# Antibody Fv variants against the copper chaperone CopZ

The surface of CopZ covered by this antibody Fv centred on its cysteine-bearing metal-binding loop. It extended over two neighbouring helices, where hydrophobic side chains lay among charged ones, and onto a short lysine- and glutamate-bearing segment. All structures and binding outcomes here were computed, and none was measured.

Target sequence: MTKQKIKIDGMSCGHCVGKIEKAVNELEGVEKIKVKLKEAEAKIKFDETKIPLDKVMEVITELGYEASSI

Starting design: VH: EVQLVESGGGLVKPGGSLRLSCAASGFTFEENTMHWVRQTPEKRLEWVATIIGGLGNTYFPDSVKGRFTISRDNAKNSLYLQMNSLRAEDTAVYYCARNGYDYESGSDLDMDVWGQGTTVTVSS VL: DIVMTQTPLSLSVTPGQPASISCKSSQRLKVPGIQPDVNWYLQKPGQSPQLLIYYISNRVSGVPDRFSGSGSGTDFTLKISRVEAEDVGVYYCMQLLGSQYTFGGGTKVEIK

The two are predicted to dock like this:
Amino acid sequence: MTKQKIKIDGMSCGHCVGKIEKAVNELEGVEKIKVKLKEAEAKIKFDETKIPLDKVMEVITELGYEASSI
Amino acid sequence: EVQLVESGGGLVKPGGSLRLSCAASGFTFEENTMHWVRQTPEKRLEWVATIIGGLGNTYFPDSVKGRFTISRDNAKNSLYLQMNSLRAEDTAVYYCARNGYDYESGSDLDMDVWGQGTTVTVSS
Amino acid sequence: DIVMTQTPLSLSVTPGQPASISCKSSQRLKVPGIQPDVNWYLQKPGQSPQLLIYYISNRVSGVPDRFSGSGSGTDFTLKISRVEAEDVGVYYCMQLLGSQYTFGGGTKVEIK
Repeated sequence: MTKQKIKIDGMSCGHCVGKIEKAVNELEGVEKIKVKLKEAEAKIKFDETKIPLDKVMEVITELGYEASSI
Repeated sequence: EVQLVESGGGLVKPGGSLRLSCAASGFTFEENTMHWVRQTPEKRLEWVATIIGGLGNTYFPDSVKGRFTISRDNAKNSLYLQMNSLRAEDTAVYYCARNGYDYESGSDLDMDVWGQGTTVTVSS
Repeated sequence: DIVMTQTPLSLSVTPGQPASISCKSSQRLKVPGIQPDVNWYLQKPGQSPQLLIYYISNRVSGVPDRFSGSGSGTDFTLKISRVEAEDVGVYYCMQLLGSQYTFGGGTKVEIK
């Protein structure tokens, strides 16, 4: 299990948090994500042998946000 | 009671600048995301700026990016819009608006409270 | 850029009759199981816009239950089951994608 912090830019509402957490938590290999709107960050716990971080960030980008590694 | 009161509107020539203010009361201003939204003479609503609570990230549509700046003074419960290089198409009533929160549903309420607006006219 | 296309442009309704307003987004979210943020606003004559419906179908506290929102994908609808005189004004849909807010062109509702 890998723990990673990422930056998420473009979150302007609280429903952004719910959408991101729902979409990412449903990915196989992701144990959990916690999004912090005001810090523009998220912490992800995931199995890097099942899913690369880039795939998680791609889903966040498809929701309309900008994700990057910290 | 949540209130937003805009000021600073007026007549300005193309290429000019104008600074709008929004006085907020009745809520914890520094935690709330704030916006400027304008209404054109044709009654279209156009979002023009957002500033996030917390870190204070800002966002703009392409139509005003580089010309408009949004800022806030949390100590004064005040929101500002600096408009530079004004054009005739910037003529509008400018509203400030906030994001609220619905504790029952646990969801943000995008632009749940709006001010009364301040009129900006850009004309020769 | 998203375009929100709102129809009809205007609606003249006999009091007590239903009204329906359509809003279509030019862009679909491509994440399964996630719906877009779509809100509805009413601007009564001489007033600022007020939020009625958030996240497609949720009524703001104090909004009468004759207002309902629905839709998915790119197609969203606001319905008023029985139009009253106080419902007169211009209705706007709005979508949030990322940091970008886009309003529909508005639908004027008036009483016959």

Binder residues are marked heavy or light and numbered sequentially along each chain. Each variant was compared with the working design, the best up to that point.

## 1. Light I34L

An isomer swap in CDR-L1, light I34L, gave a predicted far worse binder. The isoleucine had rested against target Lys19, Lys22, Ala23 and Leu63, whereas the leucine variant could not be placed reliably. This patch between the helices seemed to depend on side-chain shape as well as hydrophobicity.

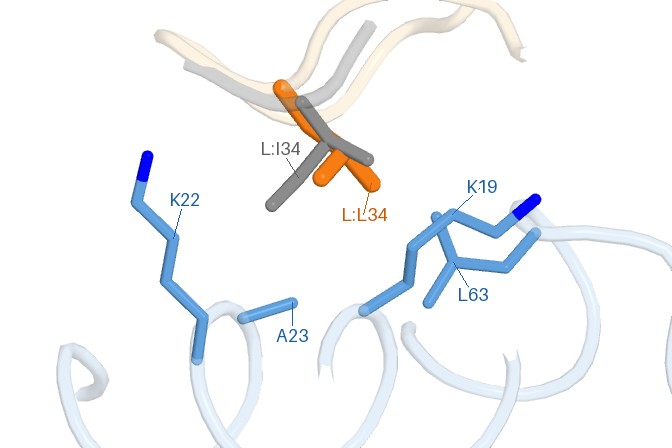
Light I34L beside target Lys19, Lys22, Ala23 and Leu63, with the old side chain gray, the new one orange and target residues blue. Dashes in these pictures mark polar contacts in a single prediction; the text follows the consensus of the predictions, so the two can differ.

## 2. Light S99Q

The binder was altered by light S99Q, and its predicted grip loosened. The CDR-L3 serine had lain against target Gly10, their backbones hydrogen-bonded. Glutamine yielded no dependable model, perhaps because it was too long for so close an approach.

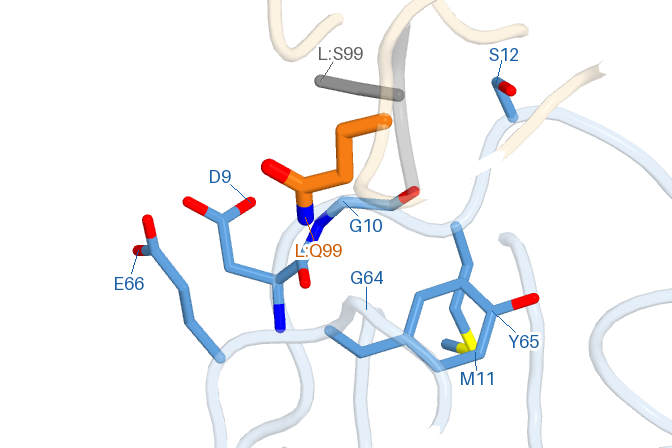
Light S99Q, laid onto the earlier design's pose, near target Gly10, Met11 and Tyr65.

## 3. Heavy G53Q

For binding to CopZ, heavy G53Q was predicted to be neutral. Glycine at this CDR-H2 position had only grazed target Lys38, while glutamine packed against it. Extra contact with a flexible lysine apparently added little, and the substitution was not kept.

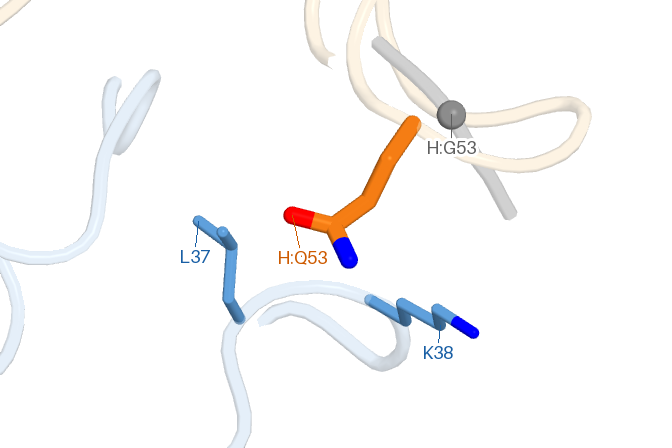
Heavy G53Q with target Leu37 and Lys38.

## 4. Heavy L55F

Heavy L55F was expected to make a looser binder than the working design. The CDR-H2 leucine had leaned on target Lys38 and Glu39. A rigid ring may have fitted them less well, though the variant's placement was too uncertain to tell.

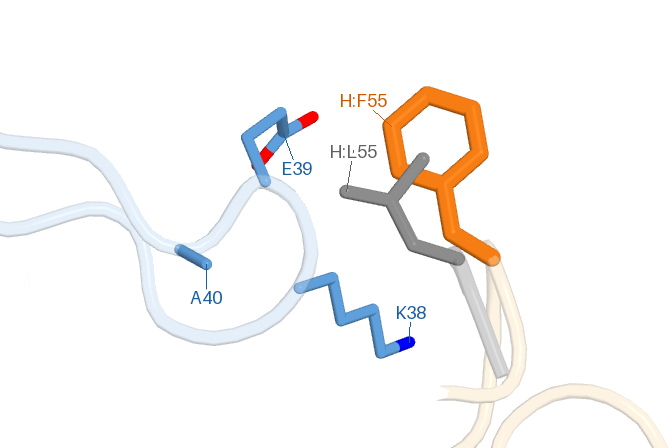
Heavy L55F, superimposed on the earlier pose, with target Lys38, Glu39 and Ala40.

## 5. Light S99T

In predicted binding, the light S99T variant was severely impaired. Serine's close contact with target Gly10 gave way to an uncertain complex. Threonine kept a hydroxyl but added a methyl, so this result, like that for glutamine, suggested a shortage of room.

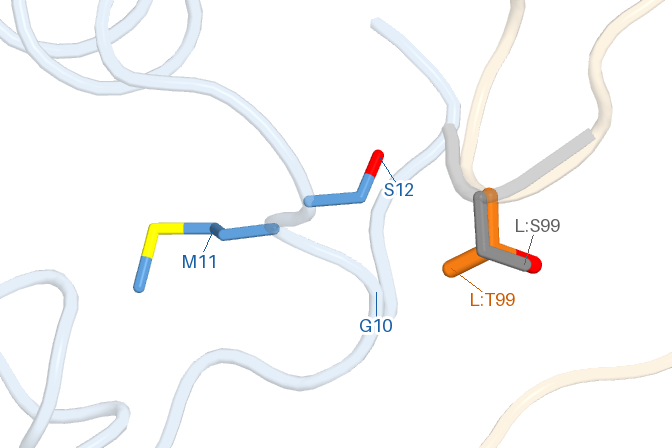
Light S99T, laid onto the earlier pose, beside target Gly10, Met11 and Ser12.

## 6. Heavy T33L

A larger residue in CDR-H1, heavy T33L, gave a predicted worse binder. Threonine had made only marginal contact with target Ser12, and leucine produced no trustworthy arrangement. A small polar side chain probably suited the exposed loop backbone better.

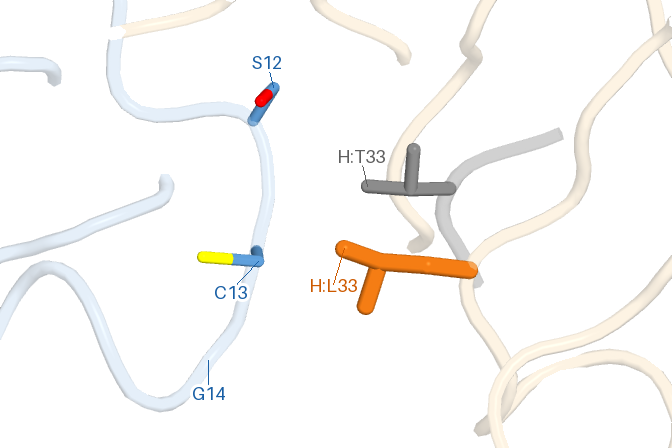
Heavy T33L near target Ser12, Cys13 and Gly14.

## 7. Heavy G53I/light V31I

The binder received heavy G53I/light V31I, and its modelled hold weakened. Heavy Gly53 had skimmed target Lys38, and light Val31 in CDR-L1 had packed against target Glu62 and Leu63. Both substitutions added bulk, but the new contacts were uncertain and neither could be blamed alone.

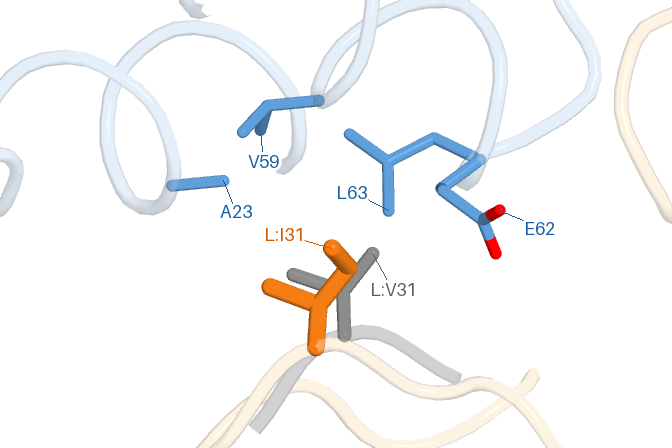
Light V31I among target Ala23, Val59, Glu62 and Leu63.

## 8. Heavy I52V

For computed binding, heavy I52V was highly beneficial, and it entered the working design. Both isoleucine and valine at this CDR-H2 position packed against target Ser12, so the contacts did not explain the gain. Removing one carbon may have let the loops settle together more easily.

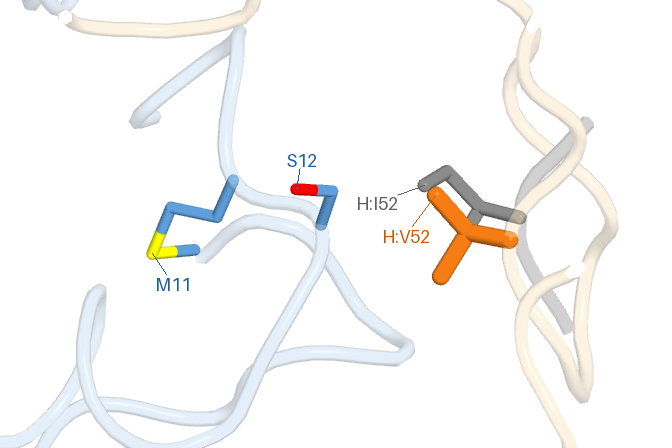
Heavy I52V beside target Met11 and Ser12.

## 9. Light I34E

Light I34E was predicted to make a much looser binder. Glutamate formed a salt bridge with target Lys22 and still met Leu63, but lost isoleucine's packing against Lys19 and Ala23. The charge pair apparently could not repay the loss of hydrophobic cover.

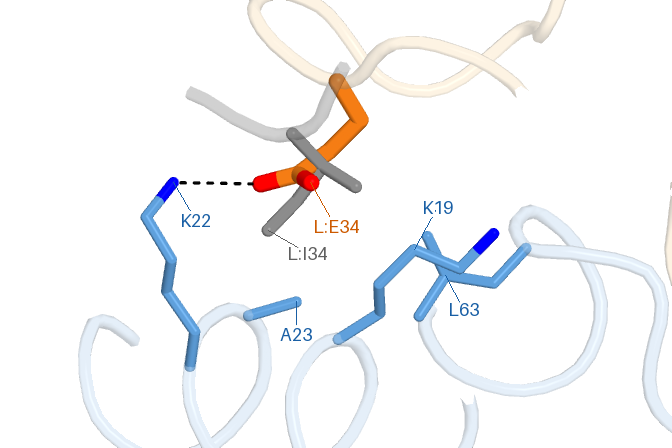
Light I34E with target Lys19, Lys22, Ala23 and Leu63.

## 10. Light G98Y

Binding-wise, the light G98Y variant was modelled as greatly impaired. The CDR-L3 glycine had lightly brushed target Gly10, Leu63, Gly64 and Tyr65. No reliable complex emerged with tyrosine, whose ring probably lacked space there.

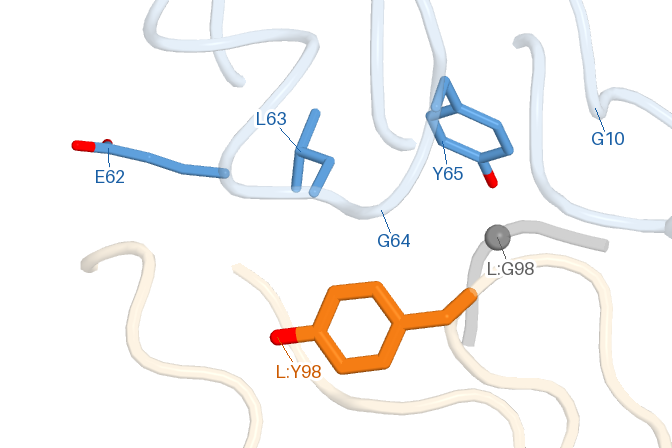
Light G98Y near target Gly10, Leu63, Gly64 and Tyr65.

## 11. Light Y101M

A ring removed from CDR-L3, light Y101M, gave a predicted far worse binder. Tyrosine had hydrogen-bonded to target Ser12, which methionine scarcely reached. Elsewhere, heavy Asn99 gained a hydrogen bond to that serine's backbone, and heavy Asp108 lost its packing against target Cys13. Losing the tyrosine's bond was a plausible main cost.

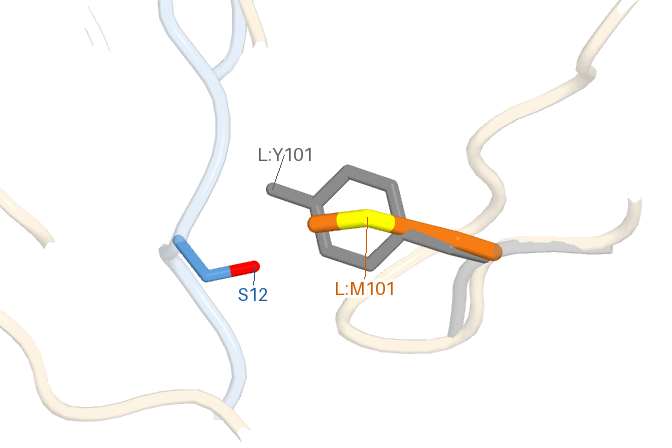
Light Y101M beside target Ser12.

## 12. Light G98V

The binder was changed by light G98V, and its predicted grip slackened sharply. Valine packed against target Gly64, where glycine had made only glancing contact. Heavy Val52 shifted from target Ser12 to Leu37, while light Tyr101 gained packing against target Ser12. Even a modest side chain seemed to disturb how both chains sat.

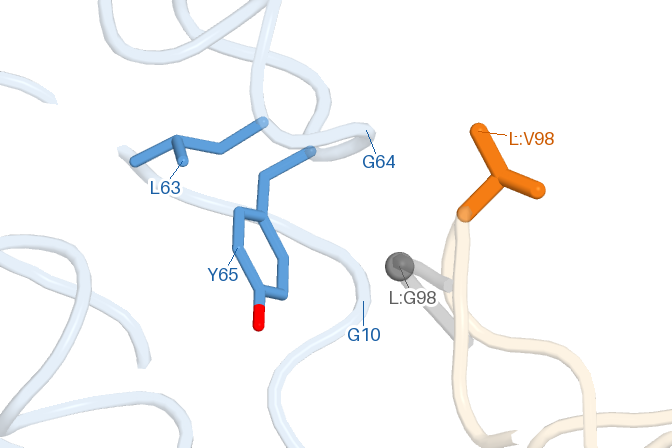
Light G98V with target Gly10, Leu63, Gly64 and Tyr65.

## 13. Heavy Y59R/light G33E

For predicted binding, heavy Y59R/light G33E was strongly detrimental. Heavy Tyr59 in CDR-H2 had packed against target Asp9 and Gly10, hydrogen-bonding to the former and to the latter's backbone. Light Gly33 in CDR-L1 had bonded through its backbone to target Lys22. Although both new charges looked complementary, the variant found no convincing placement, and their effects could not be separated.

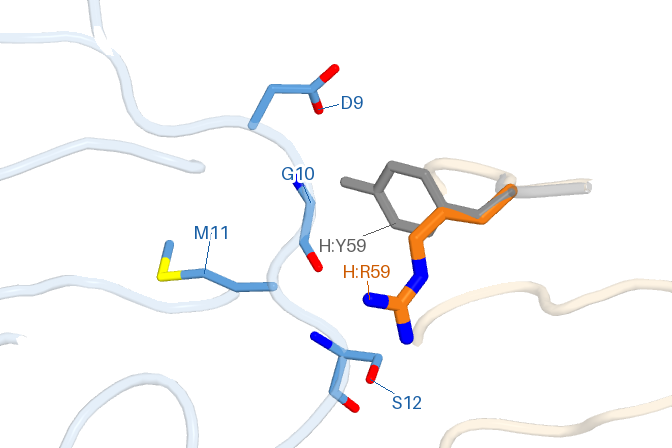
Heavy Y59R, superimposed on the earlier pose, near target Asp9, Gly10, Met11 and Ser12.

## 14. Heavy T28N

Heavy T28N was expected to leave the binder neither tighter nor looser. Neither residue at this CDR-H1 position made lasting contact with CopZ, and the substitution was not carried forward.

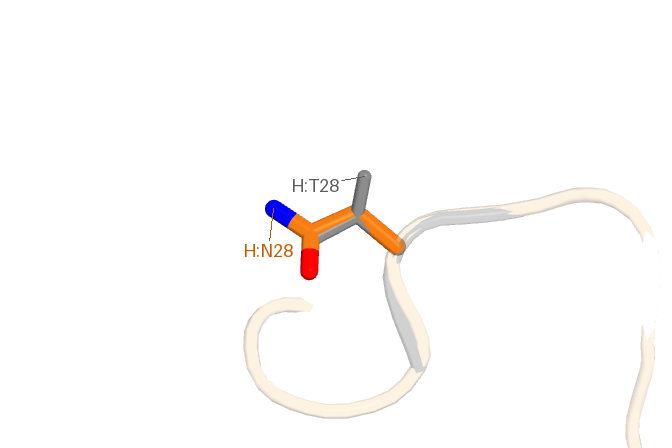
Heavy T28N, with no target residue close enough to be drawn.

## 15. Light I34W

In computed binding, the light I34W variant was badly impaired. Isoleucine's fit against target Lys19, Lys22, Ala23 and Leu63 had no dependable counterpart with tryptophan. Together with leucine and glutamate, this suggested a site closely matched to isoleucine's size and branching.

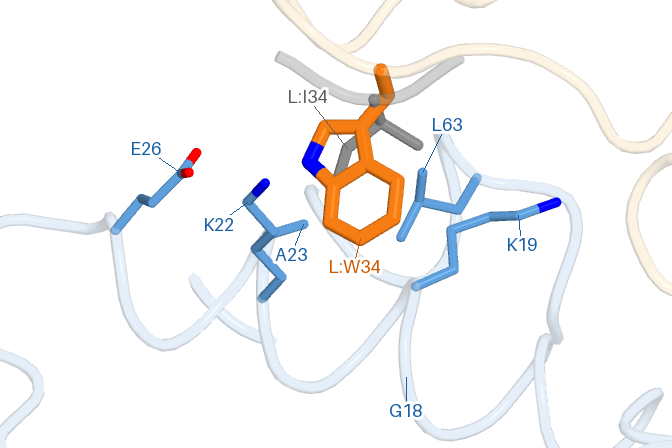
Light I34W among target Lys19, Lys22, Ala23, Glu26 and Leu63.

## 16. Light G33N

An amide added to CDR-L1, light G33N, gave a predicted better binder and joined the working design. The hydrogen bond from its backbone to target Lys22 persisted, leaving the gain unexplained by contacts. Asparagine tolerates many of glycine's turn conformations and may have steadied the loop.

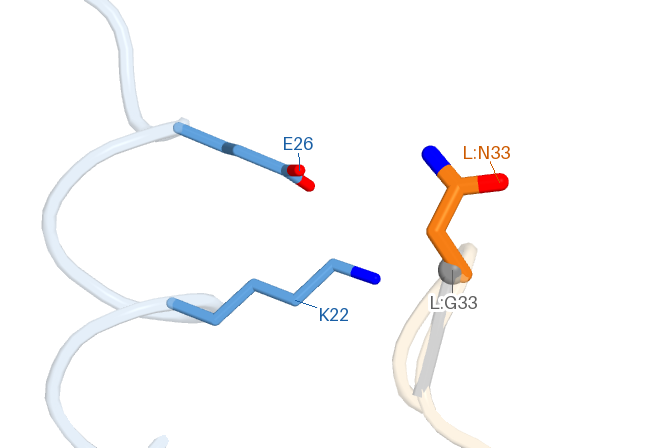
Light G33N beside target Lys22 and Glu26.

## 17. Heavy G53P/light L97M

The binder was altered by heavy G53P/light L97M, its predicted grip tightened, and both substitutions were kept. Heavy Pro53, like glycine, only grazed target Lys38. Light Met97 in CDR-L3 brushed target Glu62 as well as Leu63 and Gly64, which leucine had already skimmed.

Other contacts changed more. Heavy Leu55 traded packing against target Lys38 for a hydrogen bond between their backbones, heavy Val52 gained contact with target Leu37, and heavy Asn99 bonded to the backbone of target Ser12. Heavy Asp108 lost its packing against target Cys13 and its bond to the Gly14 backbone. Proline may have stiffened CDR-H2 favorably, but neither substitution was tested alone.

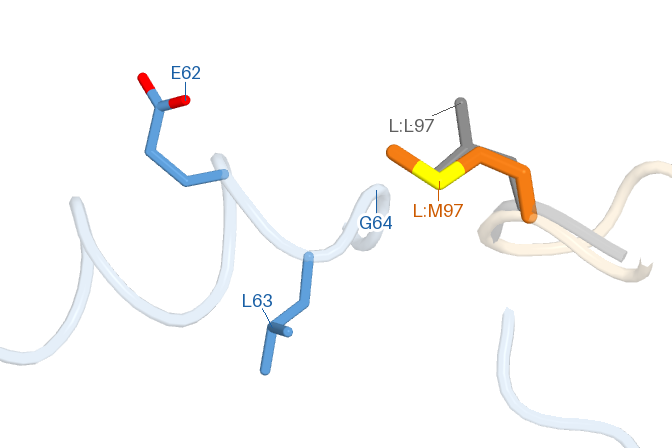
Light L97M near target Glu62, Leu63 and Gly64.

## The final design

The best design carried heavy I52V/G53P and light G33N/L97M. It was predicted to bind far better than the start, with a confidently modelled interface.

Final sequence: VH: EVQLVESGGGLVKPGGSLRLSCAASGFTFEENTMHWVRQTPEKRLEWVATIVPGLGNTYFPDSVKGRFTISRDNAKNSLYLQMNSLRAEDTAVYYCARNGYDYESGSDLDMDVWGQGTTVTVSS VL: DIVMTQTPLSLSVTPGQPASISCKSSQRLKVPNIQPDVNWYLQKPGQSPQLLIYYISNRVSGVPDRFSGSGSGTDFTLKISRVEAEDVGVYYCMQLMGSQYTFGGGTKVEIK

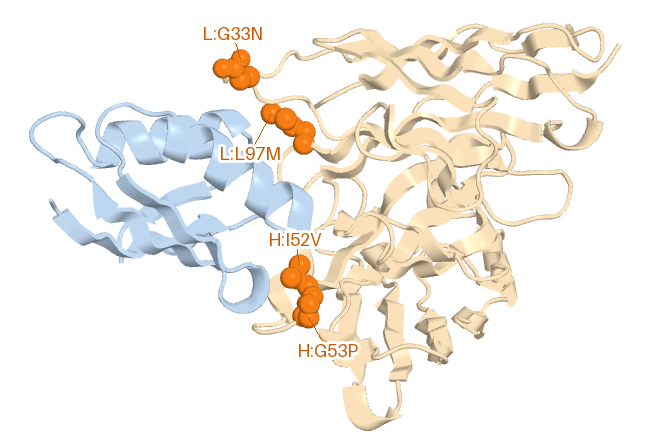
The whole final complex, with CopZ pale blue, the binder pale orange and side chains that differ from the start as orange spheres.

## What the predictions favored

Around the metal-binding loop, the predictions favored hydrogen bonding and compact neighbours. Heavy Tyr59 held target Asp9 and Gly10, while light Tyr101, heavy Thr33 and heavy Asn99 bonded to target Ser12 or its backbone. Heavy Asp108 and Asp110, with light Asp37 and Tyr55, covered target Cys13 to His15, though these were never varied. The smallest residues tried did best at heavy Thr33, heavy Val52, light Gly98 and light Ser99.

On the helices, the models favored beta-branched hydrophobic packing, especially light Ile34 against target Lys19, Lys22, Ala23 and Leu63, with light Val31 alongside and asparagine at light 33. Beside target Lys38 and Glu39, they preferred leucine to phenylalanine at heavy 55, and supported heavy Pro53 as a pair with light Met97. They argued against adding bulk near the target's loop, removing light Tyr101's hydrogen bond, or trading well-fitted hydrophobic packing for a salt bridge.